Interviewer: What surface of the target does this binder cover?

Designer: A patch made mostly of beta strands, mixing hydrophobic and charged side chains, on a bacterial HTH LytTR-type domain-containing protein. All the structures and binding outcomes we discuss are computed, not measured.

Interviewer: The target sequence is: MQDFLWKSCAIMGTMKLRIEQDDQYKELEIHITYGQKDKLIERILGFLETVDRQLSCYQEGRKYLVNFSDIYYIESVDKKTFVYLADEIYQTDLRLYQLLHDLQHDGFVQISKSCLLNINVLENIRPLFNSRMEATLLNGERVIVNRRYLPDVKEALKGIQ

The starting binder, a nanobody, is: EVKLVESGGGLVQPGGSLRLSCAASGRISDDLEMGWYRQTPGKQRDLVAGINVALNPYYGDSVKGRFTISRDNTKNTVYLQMNSLKPEDTAVYYCAAVQIFKSFTRLDRYWGQGTQVTVSS

A model of the two together, with the target as the first chain:
């Protein structure tokens, strides 16, 4: 009994962590048991949603889980973070720098101080005045790529696989 | 919503000059950038020059020092003075405008119909 707990269960502050590896499991299972939903639980659930390649968003007070692959671009305006899909706009409580970190392996690249672009929805790119680039997206929208971020965009385009 | 009417193209000898103009009308915002692209058959449109409402110009490397862009904000008209013209400047020149929205991310692009410039003896 005691040995089993120390092999597959640890105490991390006020929580117990049980980890069991067995070849019979074909998918990851996570069991979370708690009394009241507090700030720690909200952080854990939020992290798990990003691991599942979905973003927790809201629109008009309702919560939505948005697939990373459906996001066209993300823009910060007046300390609010807007998430643009092909035809829908959502908000998220995450800041732009957190999103860049979480989305960097999903084809997202910064294109301005306030905007991240999913290069997988990029149709074409052309020169724009003042050393910027005009990016046309699959839904026909056009966005500005600022000069400072062009190297990052070009590097991301090389890595499309 | 923005309409562009360009003029001033034509035939000129190498070393000569031409002046293109483009008037914008319709629903024009305070943040309308205007300029010129050029295209030869089978190729994409290349940026030639651009200018914003604050009169800050931009030039492509191949025309820098030979072409001058200017803008009359009271007429919403841009001018391209093309000096020391070379045969490789032969192209269809398209007036272009970009209306930038206050979010600083999105833009709308408008094109003129194009005007032919031919530099040939």
């Amino acid at each position: 009994m005691q040995d089993f707990l120390w092999k597959s269960c640890a105490i991390m502050g006020t929580m117990k962590l049980r980890i069991e590896q067995d070849d019979q499991y074909k998918e990851l299972e996570i069991h979370i048991t708690y009394g009241q939903k507090d700030k720690l639980i909200e952080r854990i659930l939020g992290f798990l949603e990003t691991v599942d390649r979905q973003l927790s968003c809201y629109q008009e007070g309702r919560k939505y889980l948005v697939n990373f692959s459906d996001i066209y671009y993300i823009e910060s305006v007046d300390k609010k973070t807007f998430v643009y899909l092909a035809d829908e706009i959502y908000q998220t409580d995450l800041r732009l720098y957190q999103l860049l970190h979480d989305l960097q392996h999903d084809g997202f690249v910064q294109i301005s101080k306030s905007c991240l672009l999913n290069i997988n929805v990029l149709e074409n790119i052309r020169p724009l005045f003042n050393s910027r680039m005009e990016a046309t997206l699959l839904n026909g929208e056009r966005v500005i790529v600022n000069r400072r971020y062009l190297p990052d965009v070009k590097e991301a385009l090389k890595g499309i696989q | 919503e923005v309409k562009l009417v360009e003029s001033g193209g034509g035939l000129v000898q190498p070393g000569g000059s031409l002046r293109l103009s483009c008037a914008a009308s319709g629903r024009i915002s305070d943040d309308l950038e205007m300029g010129w692209y050029r295209q030869t058959p089978g190729k994409q449109r290349d940026l030639v020059a651009g200018i914003n409402v604050a009169l800050n110009p931009y030039y492509g490397d191949s025309v820098k020092g030979r072409f001058t862009i200017s803008r009359d904000n009271t007429k919403n008209t841009v001018y391209l003075q093309m000096n020391s013209l070379k045969p490789e400047d032969t192209a269809v020149y398209y007036c272009a405008a970009v209306q930038i929205f206050k979010s600083f991310t999105r833009l709308d692009r408008y094109w003129g119909q194009g005007t032919q410039v031919t530099v040939s003896s």

Numbering each chain sequentially, without an antibody scheme, how do they meet?

Designer: The binder's CDR3 pairs backbone to backbone with the target strand carrying Arg142 and Ile144. Binder residues Glu33, Tyr37 and Leu47 gather around the target's Phe129, and CDR2 lies by its Asn130.

Interviewer: Is the binder change R106D good or bad for binding?

Designer: Bad, by prediction. Arg106 in CDR3 rests against the target's Glu141 and forms a salt bridge with it. The variant has no reliable pose, but aspartate would plausibly turn that attraction into repulsion.

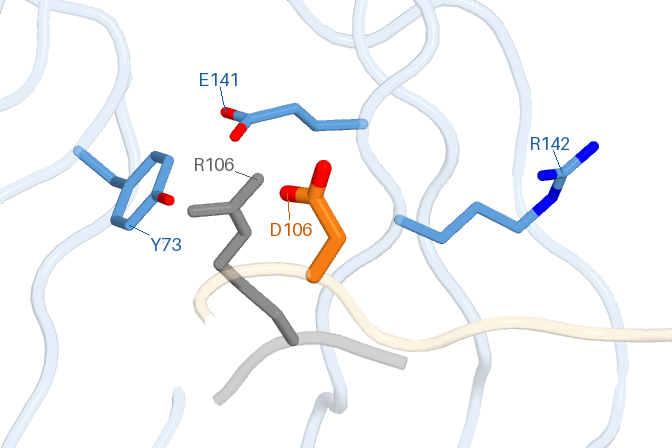
R106D overlaid on the earlier pose, with the old side chain gray, the new one orange, and target residues Tyr73, Glu141 and Arg142 blue. Here and below, any dashes link polar atoms that lie close in one sampled model; the text goes by what most predictions agree on, which may be fewer bonds.

Interviewer: What does G50Y do to the strength of the complex?

Designer: It is predicted to weaken it. Gly50 in CDR2 only grazes the target's Phe129. There may be no room for a ring, though this variant's placement is uncertain.

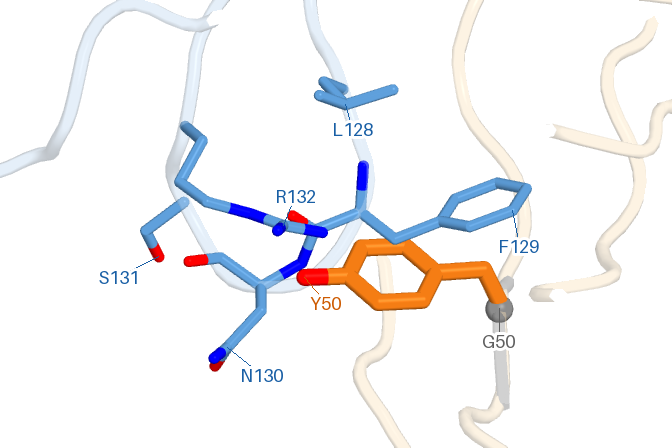
G50Y overlaid on the earlier pose, near target residues Leu128 through Arg132.

Interviewer: Would you call R106N beneficial, detrimental or neutral?

Designer: Detrimental, in the model, with no dependable pose. Asparagine cannot make arginine's salt bridge to the target's Glu141, so merely avoiding a negative charge seems insufficient.

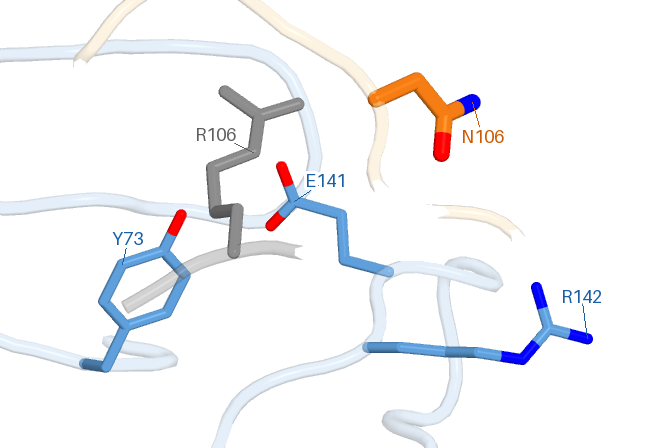
R106N overlaid on the earlier pose, beside target residues Tyr73, Glu141 and Arg142.

Interviewer: Can you tell me whether L107W damages the interface?

Designer: Yes, predicted binding suffers. Leu107 in CDR3 nestles among the target's Glu134, Arg142 and Ile144, with a backbone hydrogen bond to Arg142. Tryptophan's contacts are unresolved, but its bulk could push the paired strands apart.

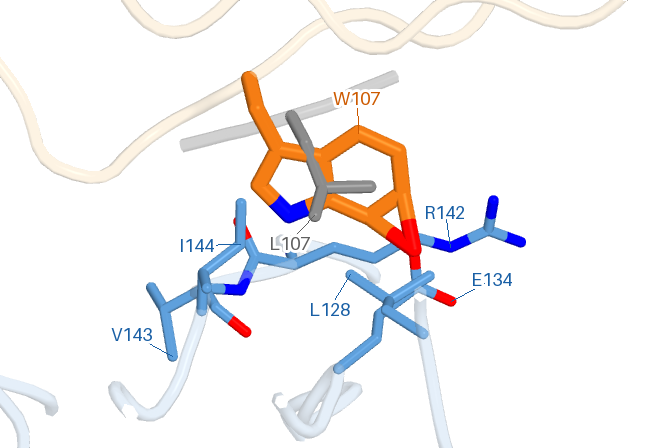
L107W among target residues Glu134, Arg142 and Ile144.

Interviewer: Does T105G gain or lose affinity?

Designer: It loses predicted affinity. Thr105 in CDR3 hydrogen-bonds to the target's Glu75, leans on Val143 and pairs its backbone with Ile144. Glycine leaves no clear pose, perhaps because it removes the side-chain contacts and loosens the backbone.

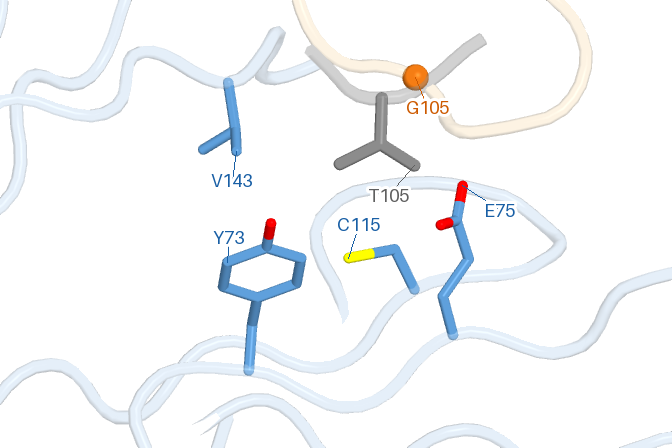
T105G with target residues Glu75, Cys115 and Val143.

Interviewer: Is R109Q good or bad for binding?

Designer: Bad, the prediction says. Arg109 in CDR3 lies against the target's Glu134 and Arg142, forming a salt bridge with the glutamate. Glutamine cannot be placed with confidence; losing that bridge probably outweighs any relief from the like charge of the target's nearby Arg126.

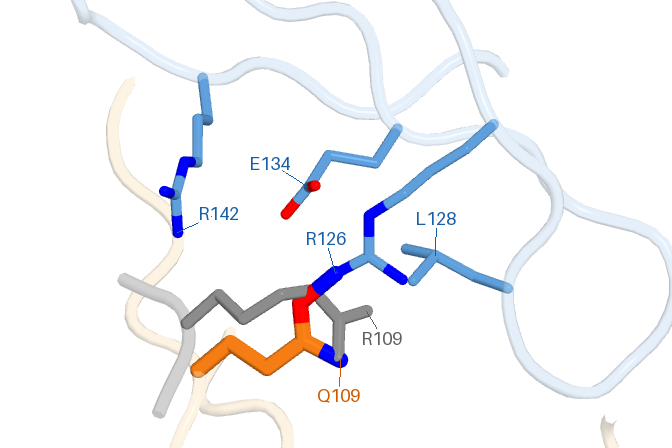
R109Q with target residues Arg126, Glu134 and Arg142.

Interviewer: How does R109H affect the strength of the complex?

Designer: It weakens the modelled complex and leaves the pose uncertain. Histidine is shorter than arginine and mostly uncharged, so it is presumably a poorer partner for the target's Glu134.

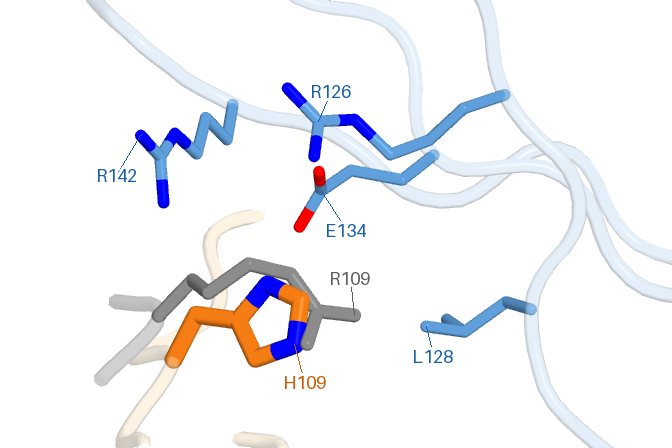
R109H beside target residues Arg126, Glu134 and Arg142.

Interviewer: Choose a label for G50M: beneficial, detrimental or neutral.

Designer: Detrimental, as computed. No trustworthy pose emerges, but if flexible methionine and rigid tyrosine both fare worse than glycine, space beside the target's Phe129 may be tight.

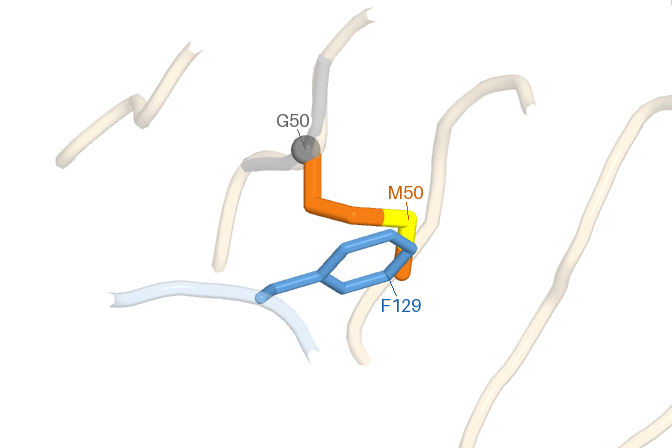
G50M overlaid on the earlier pose, beside target residue Phe129.

Interviewer: Does R109Y harm the interface?

Designer: Yes, binding is expected to suffer. Where tyrosine would sit is unclear, but like glutamine and histidine it lacks arginine's steady positive charge, which again points to the bridge with the target's Glu134.

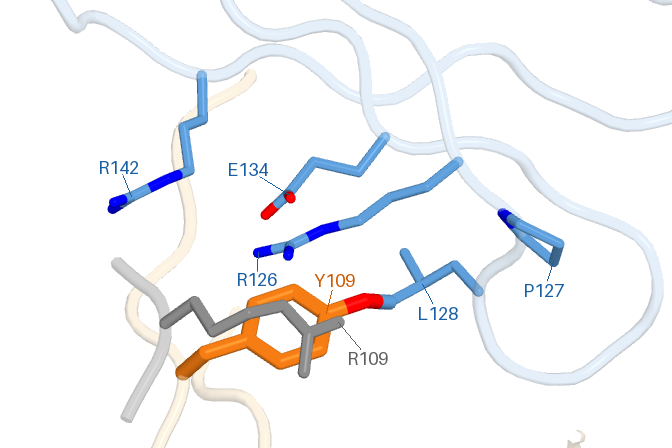
R109Y near target residues Arg126, Glu134 and Arg142.

Interviewer: Is affinity gained or lost with T105W?

Designer: Lost, in the model, along with any reliable pose. Tryptophan may crowd the spot where threonine meets the target's Glu75 and Val143. Taken with glycine, that suggests a small polar side chain suits it.

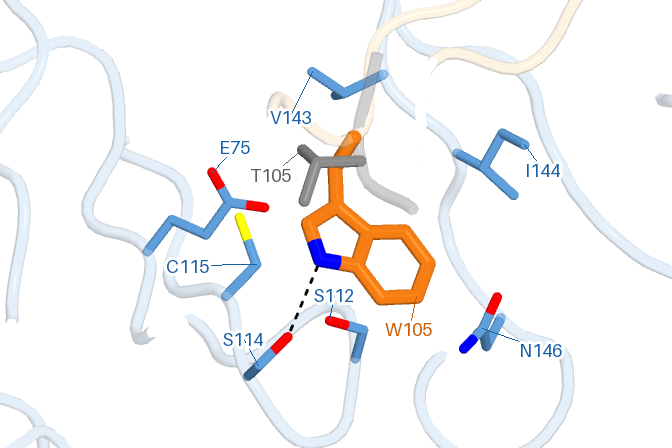
T105W among target residues Glu75, Cys115, Val143 and Ile144.

Interviewer: Good or bad for binding: A96V?

Designer: Predicted to be bad, so the starting design remains the current lead. Ala96, at the base of CDR3, has no consistent target contact, and the variant's pose is uncertain. The contacts don't explain this result.

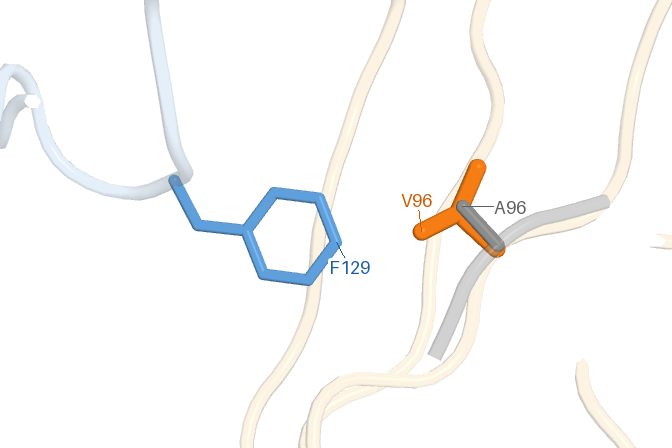
A96V with target residue Phe129.

Interviewer: What does Y58W do to the complex?

Designer: It greatly strengthens predicted binding, and this variant becomes the current lead. Both rings at this CDR2 position lie against the target's Asn130. With the partner unchanged, the gain may come from tryptophan's broader face covering that loop residue more fully.

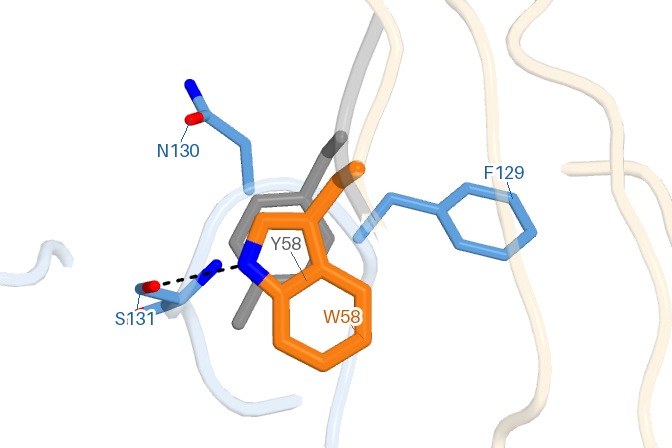
Y58W beside target residues Phe129, Asn130 and Ser131.

Interviewer: From there, is W58H beneficial, detrimental or neutral?

Designer: Detrimental, by prediction, so tryptophan stays. Histidine still meets the target's Asn130, but with a smaller ring, which fits the idea that contact area matters here.

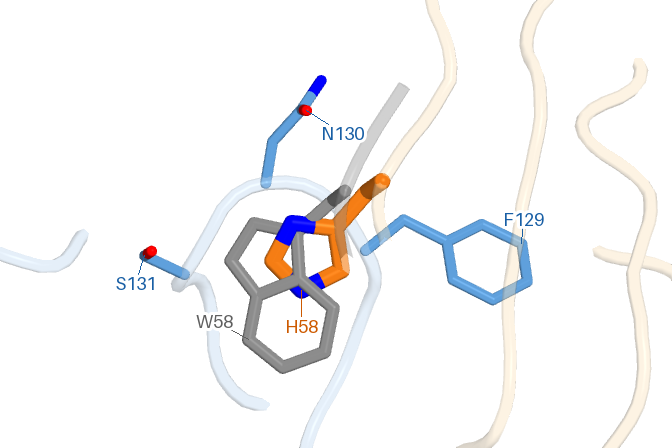
W58H beside target residues Phe129, Asn130 and Ser131.

Interviewer: Would R106K damage the interface?

Designer: Yes, modelled binding suffers, although lysine keeps the salt bridge to the target's Glu141. Charge alone apparently isn't enough. Arginine's longer reach and forked, hydrogen-bonding tip may suit that glutamate better.

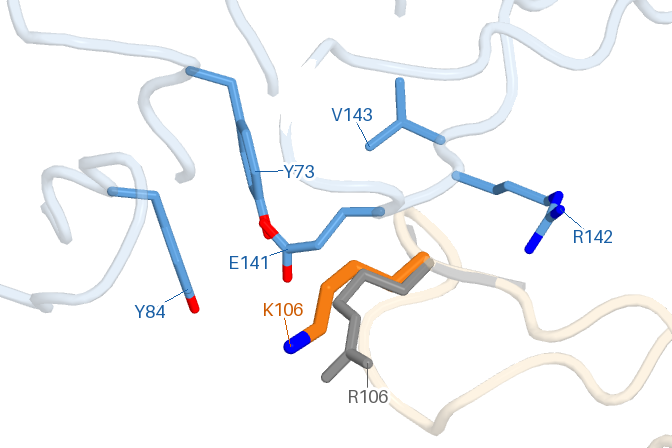
R106K with target residues Tyr73, Tyr84 and Glu141.

Interviewer: Tell me whether S103L gains or loses affinity.

Designer: It loses computed affinity. Ser103 in CDR3 just brushes the target's Glu75, while leucine brushes both Glu75 and Val77. Elsewhere, binder Thr105 gains packing against target Ile144, but binder Arg106 loses its bridge to target Glu141. The loop may shift at a net cost.

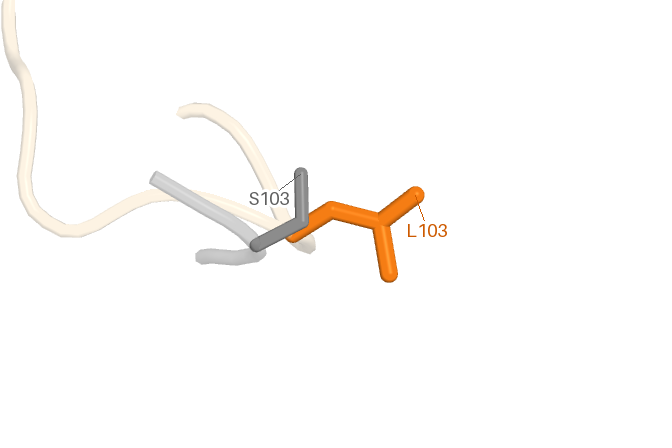
S103L, with no target residue near enough to draw.

Interviewer: Is F104G good or bad for binding?

Designer: Good, in the prediction, and it joins Y58W in the current lead. Phe104 in CDR3 has no lasting target contact, whereas glycine lightly touches the target's Ile144. Shedding the ring or freeing the backbone may help the loop settle against that strand.

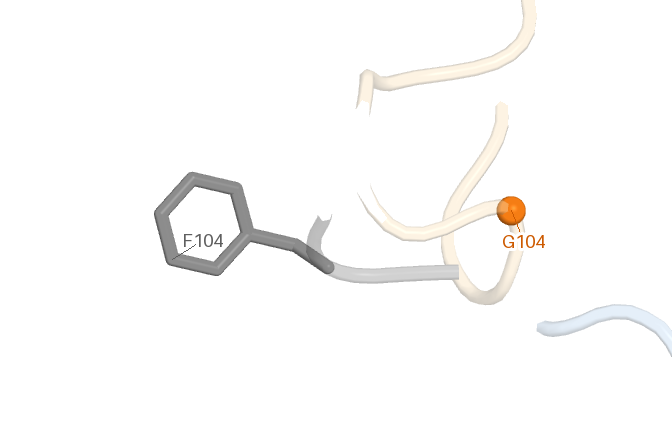
F104G with the old binder overlaid on the new pose and no target residue near enough to draw.

Interviewer: What does L107E do to binding strength?

Designer: It sharply weakens predicted binding, and no convincing pose remains. Leucine fits against the target's Ile144, Arg142 and Glu134. Glutamate would probably bury a charge beside Glu134, a cost that Arg142 apparently cannot offset.

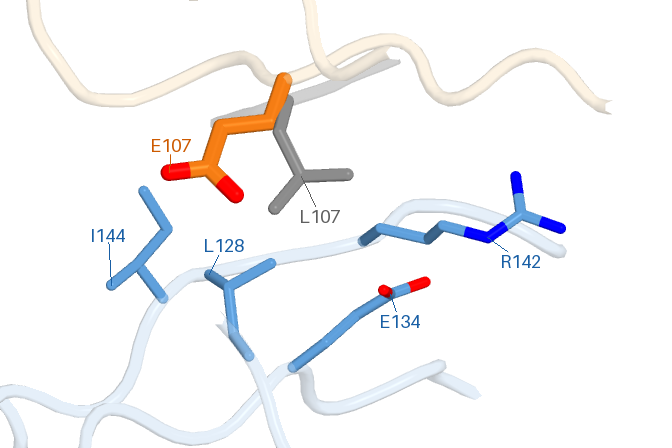
L107E overlaid on the earlier pose, among target residues Leu128, Glu134, Arg142 and Ile144.

Interviewer: Which label fits K102P: beneficial, detrimental or neutral?

Designer: Beneficial, as modelled, and the change is kept. Neither residue at this CDR3 position consistently touches the target, so contacts offer no explanation. Proline might stiffen the loop in a useful shape.

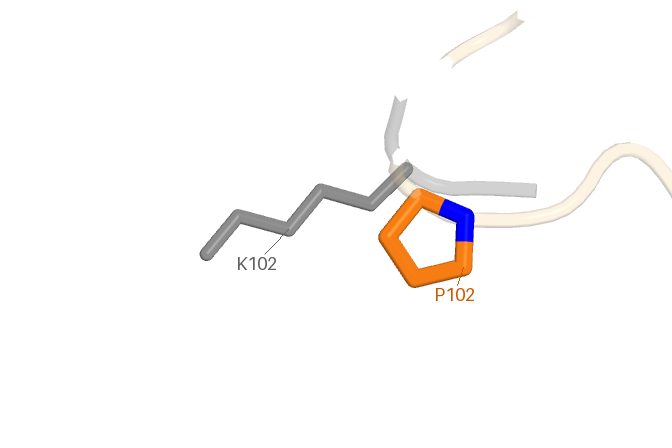
K102P, with no target residue near enough to draw.

Interviewer: Which variant ranks highest overall?

Designer: Y58W/K102P/F104G, predicted to bind far better than the start, with moderate confidence in its interface. Its sequence is: EVKLVESGGGLVQPGGSLRLSCAASGRISDDLEMGWYRQTPGKQRDLVAGINVALNPWYGDSVKGRFTISRDNTKNTVYLQMNSLKPEDTAVYYCAAVQIFPSGTRLDRYWGQGTQVTVSS

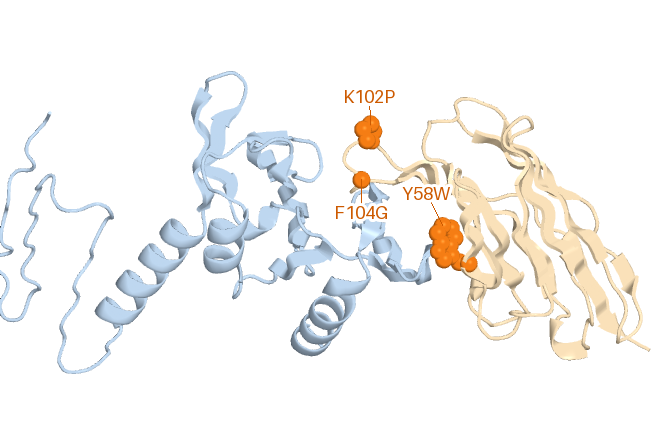
The final complex, with the target pale blue, the binder pale orange and the Y58W/K102P/F104G changes as orange spheres.

Interviewer: So what does this target want from a binder?

Designer: The predictions favor a CDR3 paired with the target strand from Arg142 to Ile144. On the binder, that means small, polar Thr105 for the target's Glu75, medium-sized hydrophobic Leu107 against its Ile144, and arginines at 106 and 109 for its Glu141 and Glu134. In the final model, binder Ser103 also hydrogen-bonds to Glu75, while Pro102 and Gly104 may help through loop shape.

They also favor a broad aromatic ring at binder position 58, over the target's Asn130. The binder's Glu33, Tyr37 and Leu47 stay around the target's Phe129, though no variant tests them. Within the binder, the predictions argue against enlarging Gly50, Ala96 or Ser103, putting glycine or tryptophan at 105, placing an acid or a bulky ring at 107, and replacing Arg106 or Arg109.